Recognition of an iron-sulfur cluster biosynthesis protein by a nanobody

An arginine on one strand of the target offered its positive charge to the binder, amid a surface of strands and loops that also presented a leucine, a proline and several acids and lysines. The target was an iron-sulfur cluster biosynthesis family protein from Periweissella cryptocerci, and the binder a 116-residue nanobody. Every structure and every effect on binding described here was predicted by computation, not measured.

Target sequence: MQLKIDEGVQQEIARYTDENSRILFLYEDGVSPYSHVGEIAMMISMVIIIIDKDQPYLEWFDDTIDTTMGAWPVKGYSKAYLDQDMELYIKPFGDIALKSESSVIDDTVVIRDERVAKKVLSK

Starting nanobody: EVKLVESGGGLVQPGGSLRLSCAASGSIVSAAIMGWYRQTPGKQRDLVADINTNGSTYYGDSVKGRFTISRDNTKNTVYLQMNSLKPEDTAVYYCYGLWSGLGVYWGQGTQVTVSS

Here is the predicted structure of the unmutated complex.
């Protein structure tokens, strides 16, 4: 399972990351420590999660996908909603989207910064 | 079933060096992420270092510059070179790995003791 990350998306992700950051690819169904409570998606909803390297993830994110930026942890069951060859790209108006060869999987993929150090400093 | 076996722990004087190894068996596919946590008595496990398939590495702040993580995919093995060891590095070091499609596996742990 391969995820190509277009250069524009890599640049957007880089705005939220440093050498101490870890990137997770979340299927947003309310199940993880970084999910927003009460979110219900009528469509597939994927979120790029940024955490500090020492924040816990292994209990929920027990699988990976191969990406242009290295392997990203995912929830293993979320692979049922994904394809073998995928791409994250920038739409004409700046939104990030996820597609396969056959369809758009998620028309609006958001970046969610869940770093504890960043949250403490920004408050 | 993946099985992780650590080696290379032991007793060393402050300022000394050790090299930990963690060999994975039971899978023909290399782990997507391999690394090390350490635990001192009465404390939570702390991330020491890990390494992604693209060669990206992460180090805990207390070991950055002193420890170097590397991997040999042909041997399905991860290494931790520990230089300039301090008494506060004394802990049980646990190897771990995350395999695509298989999940997370942990080693049994190896003791590292830094003492005069």
């Amino acid at each position: 399972m391969q995820l190509k990350i277009d250069e524009g998306v890599q640049q957007e992700i880089a705005r939220y990351t440093d050498e101490n950051s870890r990137i997770l690819f979340l299927y947003e169904d309310g199940v993880s420590p970084y999910s927003h409570v009460g979110e219900i998606a009528m469509m597939i909803s994927m979120v790029i999660i940024i955490i500090d390297k020492d924040q816990p993830y292994l209990e929920w994110f027990d699988d990976t996908i191969d990406t242009t930026m290295g392997a990203w942890p995912v929830k293993g069951y979320s692979k049922a909603y994904l394809d073998q060859d995928m791409e994250l790209y920038i739409k004409p108006f700046g939104d990030i989207a996820l597609k396969s060869e056959s369809s758009v999987i998620d028309d609006t993929v958001v970046i969610r910064d869940e770093r504890v150090a960043k949250k403490v400093l920004s408050k | 079933e993946v099985k992780l076996v650590e080696s290379g722990g032991g007793l060393v004087q402050p300022g000394g060096s050790l090299r930990l190894s963690c060999a994975a068996s039971g899978s023909i596919v290399s782990a997507a992420i391999m690394g090390w946590y350490r635990q001192t008595p009465g404390k939570q496990r702390d991330l020491v270092a890990d390494i992604n398939t693209n060669g990206s590495t992460y180090y805990g702040d207390s070991v950055k510059g002193r420890f170097t993580i590397s991997r040999d995919n042909t041997k399905n093995t991860v290494y931790l070179q520990m230089n300039s060891l301090k008494p506060e590095d004394t802990a049980v070091y646990y190897c771990y790995g995350l395999w695509s499609g298989l999940g997370v596996y942990w080693g049994q742990g190896t003791q590292v003791t830094v003492s005069s």

Residues are numbered sequentially along each chain, not by an antibody convention, and all substitutions were in the binder. Each mutant was made from the best design so far, called the baseline, and compared with it.

(1) The first mutant was N54L+Y96K. In the binder's CDR2, Asn54 hydrogen-bonded to the backbone of target Met69 and lay against Gly70; in CDR3, Tyr96 rested on target Leu58. Carrying both substitutions, the binder was predicted to be far weaker than the baseline. No reliable complex emerged. Leucine cannot make a side-chain hydrogen bond and lysine is a poor partner for a hydrocarbon surface, so either could have been responsible.

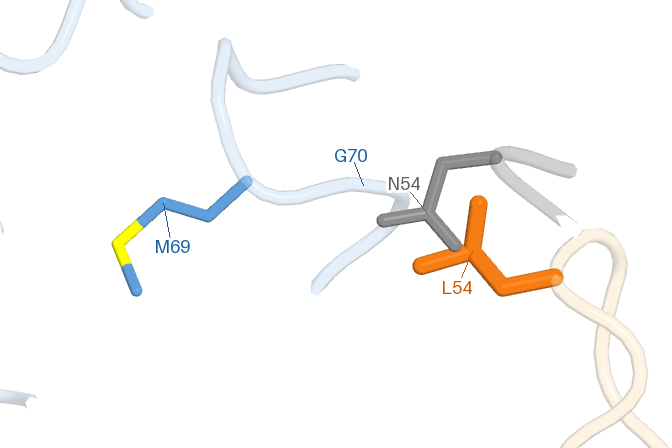
N54L beside target Met69 and Gly70, with the old side chain in gray, the new one in orange and target residues in blue. Only one of the repeated predictions is pictured each time, with dashes for its possible hydrogen bonds; some don't hold up in repeat predictions, and the text doesn't count them.

(2) S100Y+V104I enlarged two CDR3 residues: Ser100, which hydrogen-bonded to target Lys79 and the backbone of Thr64, and Val104, which touched target Leu58. The mutant was expected to attach much less firmly, and its placement was uncertain. Tyrosine, the more drastic change, may have been too large for the serine's polar niche.

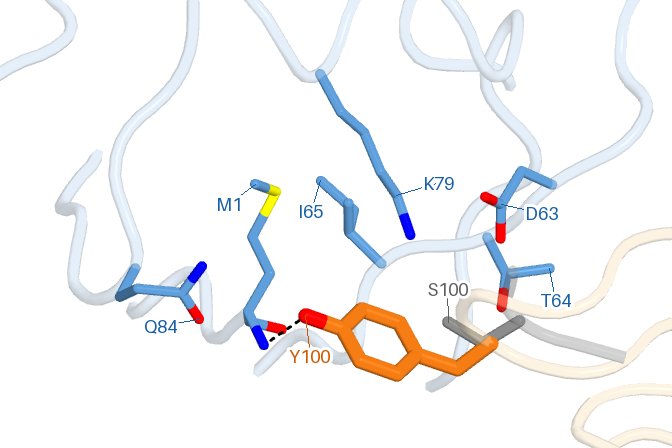
S100Y near target Asp63, Thr64 and Lys79.

(3) I33L altered a CDR1 residue that lay against target Pro73. Once it was made, the modelled interaction was essentially preserved. Leu33 only grazed target Arg22, Tyr57 and Pro73, suggesting that a similar aliphatic side chain could serve without close packing. The baseline kept its isoleucine.

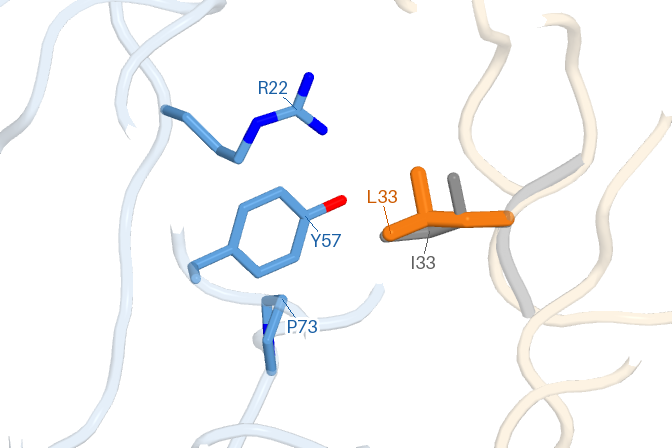
I33L among target Arg22, Tyr57 and Pro73.

(4) I33S+T53P replaced the same isoleucine on target Pro73, along with the binder's Thr53, a CDR2 residue that brushed target Ala71. With this pair, predicted affinity fell steeply, and no dependable binding mode was found. Serine offered little nonpolar surface, while proline may have distorted CDR2 between its hydrogen-bonding asparagines.

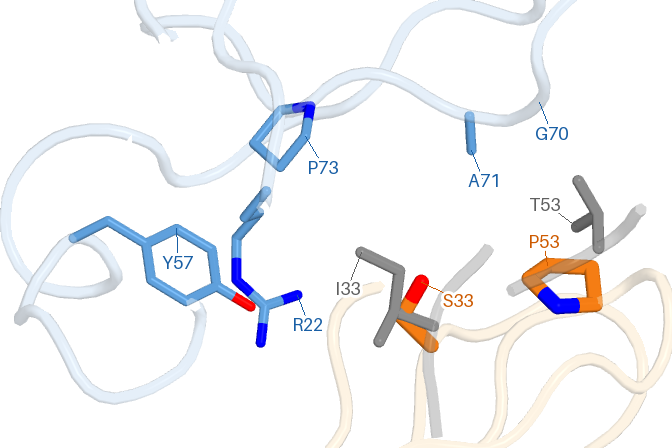
I33S+T53P with target Gly70, Ala71 and Pro73.

(5) D50S removed the CDR2 aspartate that formed a salt bridge with target Arg22. Carrying it, the binder was computed to be far weaker than the baseline and could not be placed with confidence. Serine is shorter and uncharged, so the arginine presumably lost a partner on which the complex depended.

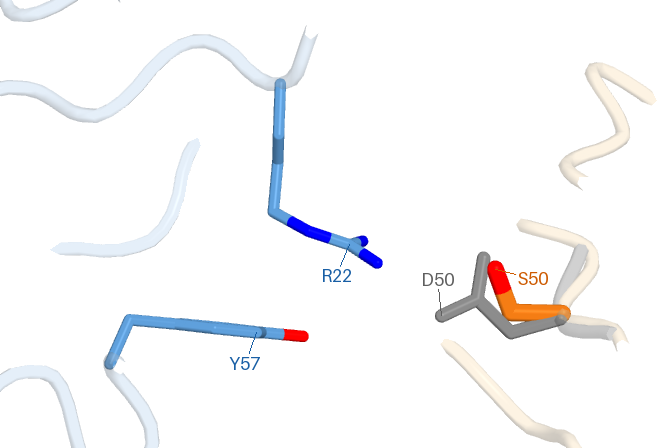
D50S laid onto the baseline pose, near target Arg22 and Tyr57.

(6) W99F+G101D changed CDR3, where Trp99 lightly touched target Asp62 and Asp63, and the backbone of Gly101 hydrogen-bonded to that same Asp63. The mutant was predicted to attach more firmly and became the baseline. Asp101 kept the backbone bond and added a salt bridge to target Lys79, while Phe99 only skimmed target Asp63. Elsewhere, the binder's Ser56 gained a hydrogen bond to target Lys53, and its Leu47 lost contact with that lysine. The new ion pair plausibly outweighed repulsion between Asp101 and target Asp63, although neither substitution was tested alone.

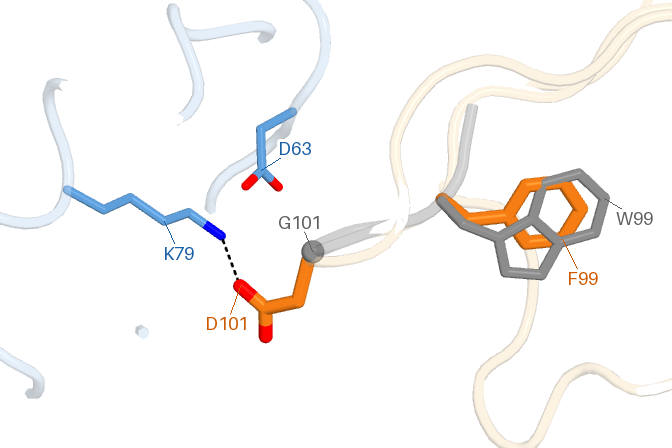
W99F+G101D beside target Asp63 and Lys79.

(7) I33P+L98Y replaced Ile33, on target Pro73, and the CDR3 residue Leu98, which lay against target Asp62, Asp63, Thr64 and Pro73. Once both were made, the modelled interaction was severely undermined, leaving no credible arrangement. Proline may have strained CDR1, or tyrosine may have overfilled a space already closely occupied by leucine.

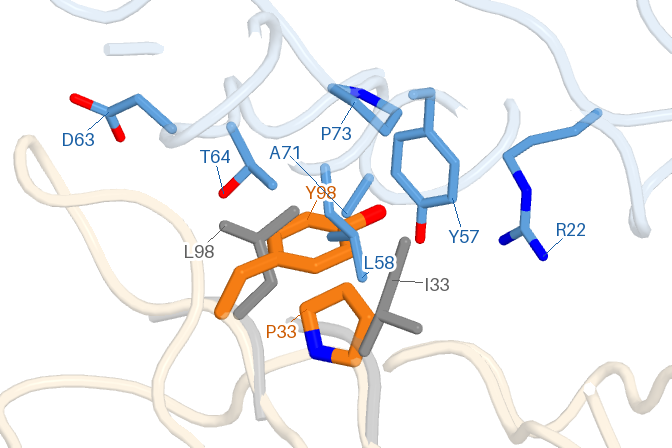
I33P+L98Y laid onto the baseline pose, near target Asp63, Thr64 and Pro73.

(8) D50S+S100N altered the binder's partners for two basic target residues, Asp50 for Arg22 and Ser100 for Lys79. With these substitutions, computed affinity dropped sharply and the pose was unresolved. D50S had done as much by itself, so little could be learned about asparagine at position 100.

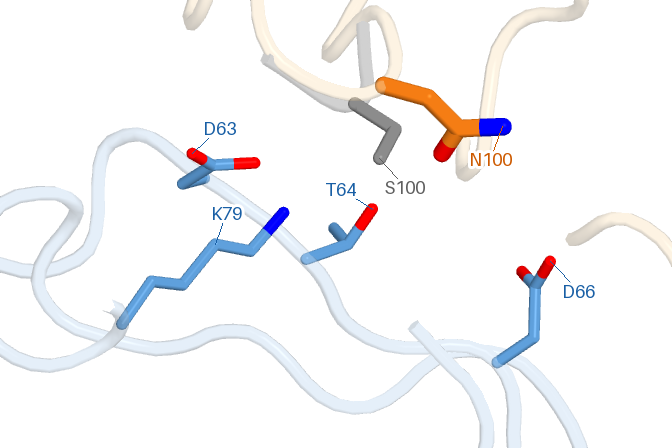
S100N laid onto the baseline pose, near target Asp63, Thr64 and Lys79.

(9) A32S+L98I changed Ala32 in CDR1, which touched target Thr64, and Leu98, which met target Asp62, Asp63, Thr64 and Pro73. Carrying the pair, the binder was predicted to be stronger, and it became the baseline. Ser32 still touched target Thr64 and now hydrogen-bonded to it. Ile98 remained on target Asp63 and Thr64 but exchanged Asp62 and Pro73 for Tyr57 and Leu58. The added hydrogen bond, the more hydrophobic neighbors of the isoleucine, or both may have accounted for the gain.

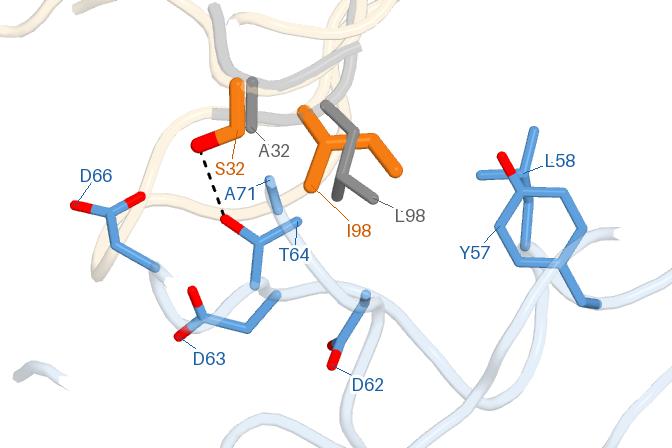
A32S+L98I with target Tyr57, Leu58, Asp63 and Thr64.

(10) Y96V+G103W replaced two CDR3 residues, Tyr96 on target Leu58 and Gly103 at the fringe of target Asp62. The mutant was expected to attach far less firmly, and no convincing complex was obtained. Valine may have fallen short of the target leucine, and the loop may have had no room for tryptophan in place of glycine.

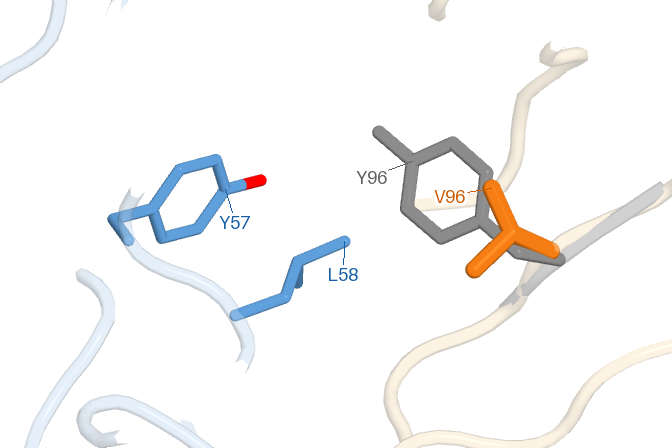
Y96V laid onto the baseline pose, beside target Tyr57 and Leu58.

(11) S32A+S56E exchanged two hydrogen-bonding serines, Ser32 at target Thr64 and the CDR2 residue Ser56 at target Lys53. Once they were replaced, the predicted interaction was badly undermined and its geometry became uncertain. Alanine at position 32 had been compatible with earlier baselines, which cast some suspicion on the glutamate. It might have paired with the lysine, however, and the contacts did not explain so large a loss.

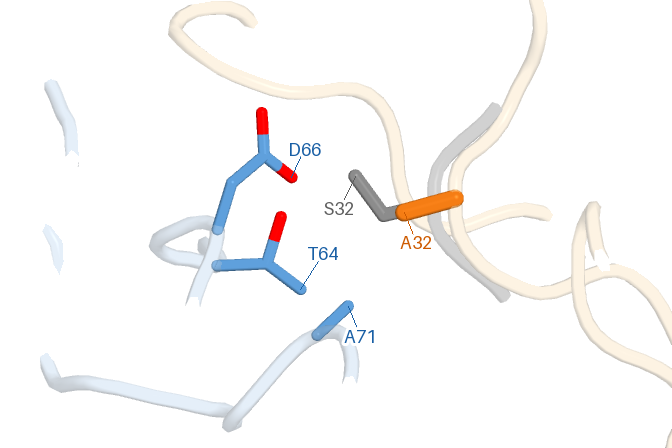
S32A near target Thr64, Asp66 and Ala71.

(12) T53S removed a methyl group from the binder's Thr53, which made only glancing contact with target Ala71. With it, computed affinity stayed about where it was. Serine brushed the alanine in the same way, so the methyl apparently contributed little. The baseline was retained.

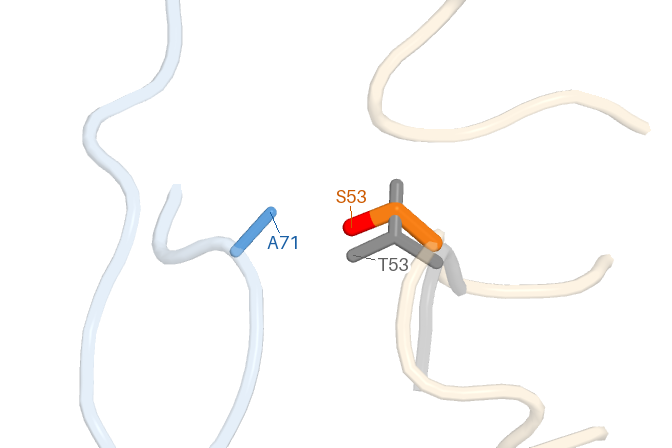
T53S beside target Ala71.

(13) N52D put a charge on the CDR2 residue Asn52, which lay against target Ala71 and hydrogen-bonded to its backbone. Carrying it, the binder was predicted to be much weaker than the baseline. Asp52 made no lasting contact; the binder's Ile33 also left target Pro73, and its Asn54 left target Met69 and Gly70. Aspartate matches asparagine in shape but lacks the amide that can donate to a backbone carbonyl, and losing that donor probably loosened the neighboring contacts.

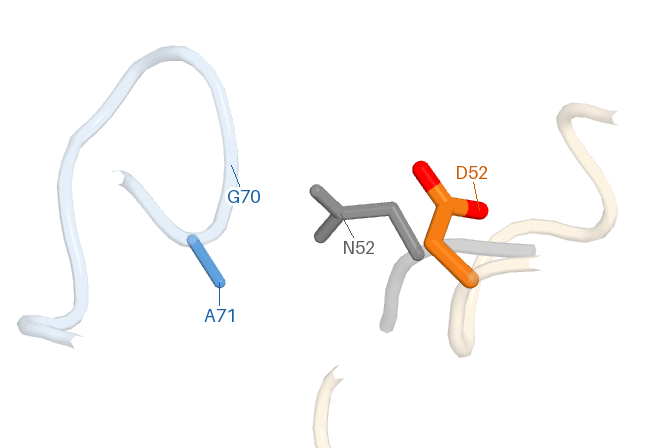
N52D beside target Gly70 and Ala71.

(14) D50W put a large aromatic ring in place of the aspartate paired with target Arg22. The mutant was computed to attach far less firmly and had no trustworthy pose. Tryptophan can stack against arginine, but here it evidently could not stand in for the negative charge, and its bulk may have added to the difficulty.

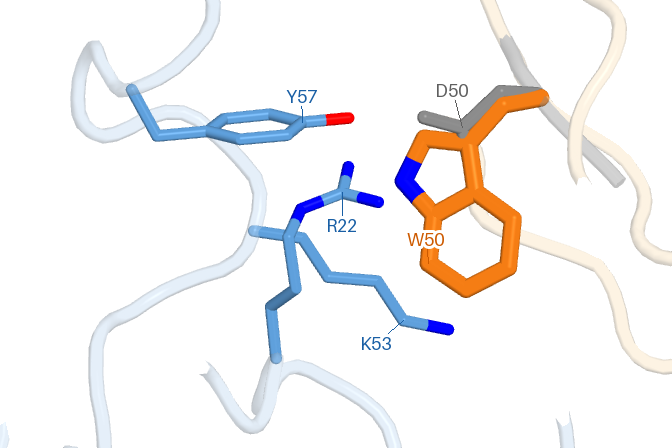
D50W laid onto the baseline pose, near target Arg22, Lys53 and Tyr57.

(15) D50S was tried again on the current baseline, where Asp50 still bridged to target Arg22. Once it was made, the modelled interaction was again severely undermined, with no settled placement. The contacts acquired since mutant 5 seemingly could not compensate for this salt bridge.

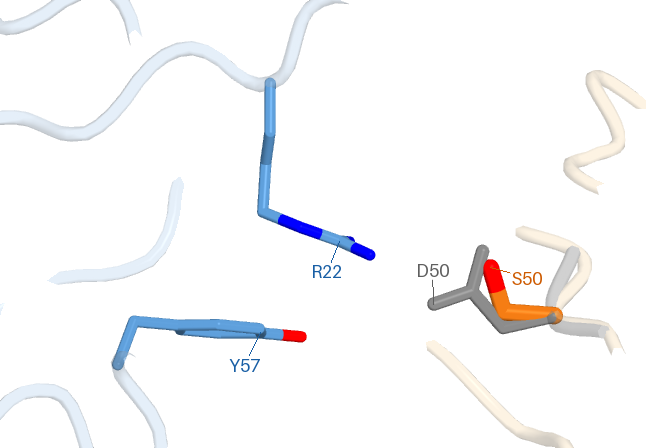
D50S laid onto the baseline pose, beside target Arg22 and Tyr57.

(16) Y96W+S100Y enlarged Tyr96, on target Leu58, and Ser100, hydrogen-bonded to target Lys79. With both substitutions, predicted affinity fell greatly and no reliable complex formed. The result resembled that of mutant 2, which shared S100Y, and was consistent with crowding at position 100, though tryptophan could also have contributed.

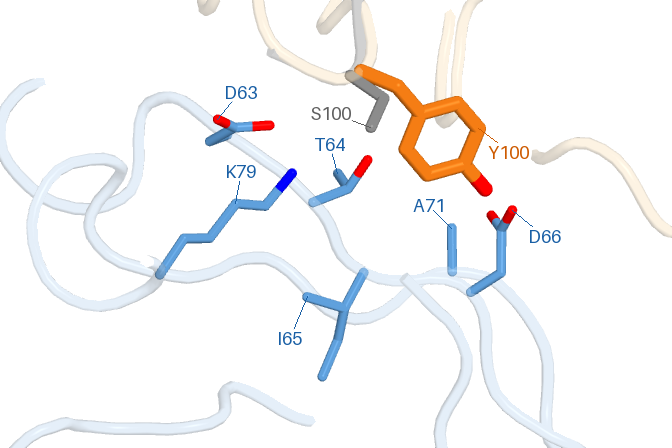
S100Y laid onto the baseline pose, near target Asp63, Thr64 and Lys79.

(17) N54A+Y58V shortened two CDR2 residues. Asn54 hydrogen-bonded to the backbone of target Met69 and touched Gly70, while Tyr58 lay on target Asn20 and Lys53. Carrying the pair, the binder was expected to be far weaker than the baseline. Ala54 had no persistent contact, and Val58 reached only target Lys53. The binder's Asn52 also lost hold of target Ala71, and its Lys64 approached the like-charged target Lys53. As in mutant 13, the two asparagines let go together, suggesting that they supported each other, although the valine may have shared the blame.

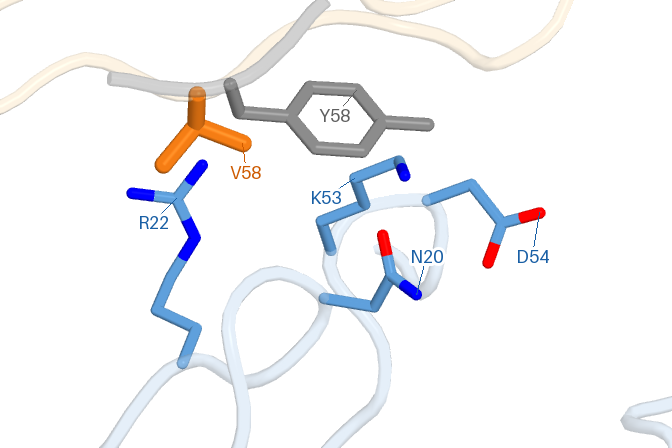
Y58V near target Asn20, Arg22 and Lys53.

(18) Y58L replaced only the binder's Tyr58, which rested on target Asn20 and Lys53. The mutant was predicted to attach more firmly and became the baseline. The new leucine kept both contacts and added target Arg22, although the binder's Asp61 now lay near the like-charged target Asp54. Leucine probably fitted the hydrocarbon stems of the arginine and lysine better than a flat ring did, while reaching farther than valine.

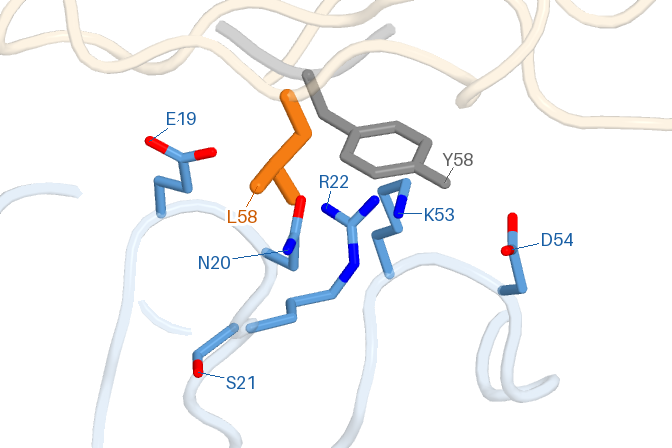
Y58L among target Asn20, Arg22 and Lys53.

(19) I33Y+V104K replaced Ile33, on target Pro73, and Val104, on target Leu58 and Asp62. Once both were made, the computed interaction was heavily undermined and no pose could be trusted. Lysine might have paired with the target aspartate, but it would also have brought charge beside the target leucine, and tyrosine may have been too bulky at position 33.

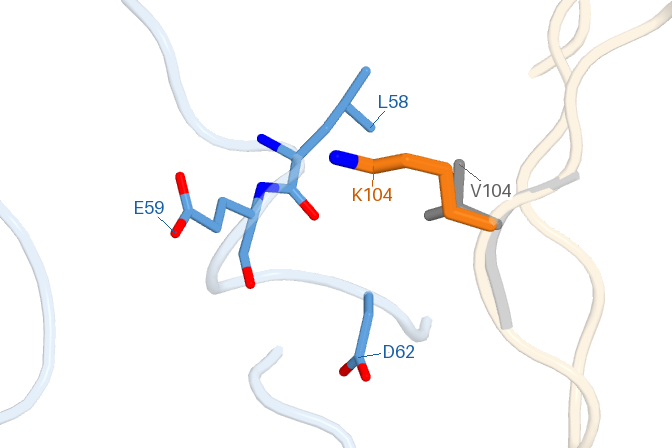
V104K laid onto the baseline pose, near target Leu58, Glu59 and Asp62.

The best design was mutant 18, carrying A32S+Y58L+L98I+W99F+G101D. It had a confidently modelled interface and was predicted to bind far better than the starting nanobody.

Final nanobody: EVKLVESGGGLVQPGGSLRLSCAASGSIVSASIMGWYRQTPGKQRDLVADINTNGSTLYGDSVKGRFTISRDNTKNTVYLQMNSLKPEDTAVYYCYGIFSDLGVYWGQGTQVTVSS

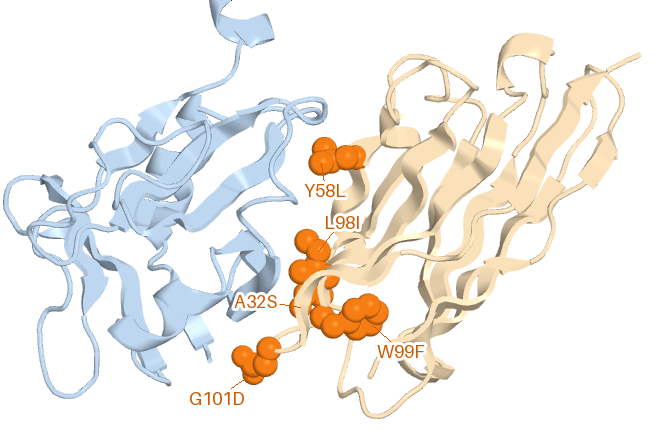
The final complex, with the target in pale blue, the binder in pale orange and the side chains that differ from the start as orange spheres.

The predictions favored a binder that answered the target's basic residues with acids. The clearest requirement was Asp50 opposite target Arg22. In the final model, the binder's Asp101 also paired with target Lys79 and its Asp61 with target Lys53, while its Lys64 met target Glu19. The target backbone from Met69 to Ala71 was best served by neutral amides at binder positions 52 and 54, and target Thr64 and Lys79 by small hydroxyl side chains at 32 and 100.

For packing, the predictions favored medium-sized aliphatic residues: leucine at binder position 58, isoleucine or leucine at 33, and isoleucine at 98. Target Leu58 was covered by the binder's Tyr37, Tyr96, Ile98, Val104 and Trp106. The changes most clearly to be avoided were removing the charge at position 50 and adding one at 52. Large rings at 33, 98, 100 or 103, proline at 33 or 53, and lysine beside target Leu58 were also disfavored, though only on the evidence of paired substitutions.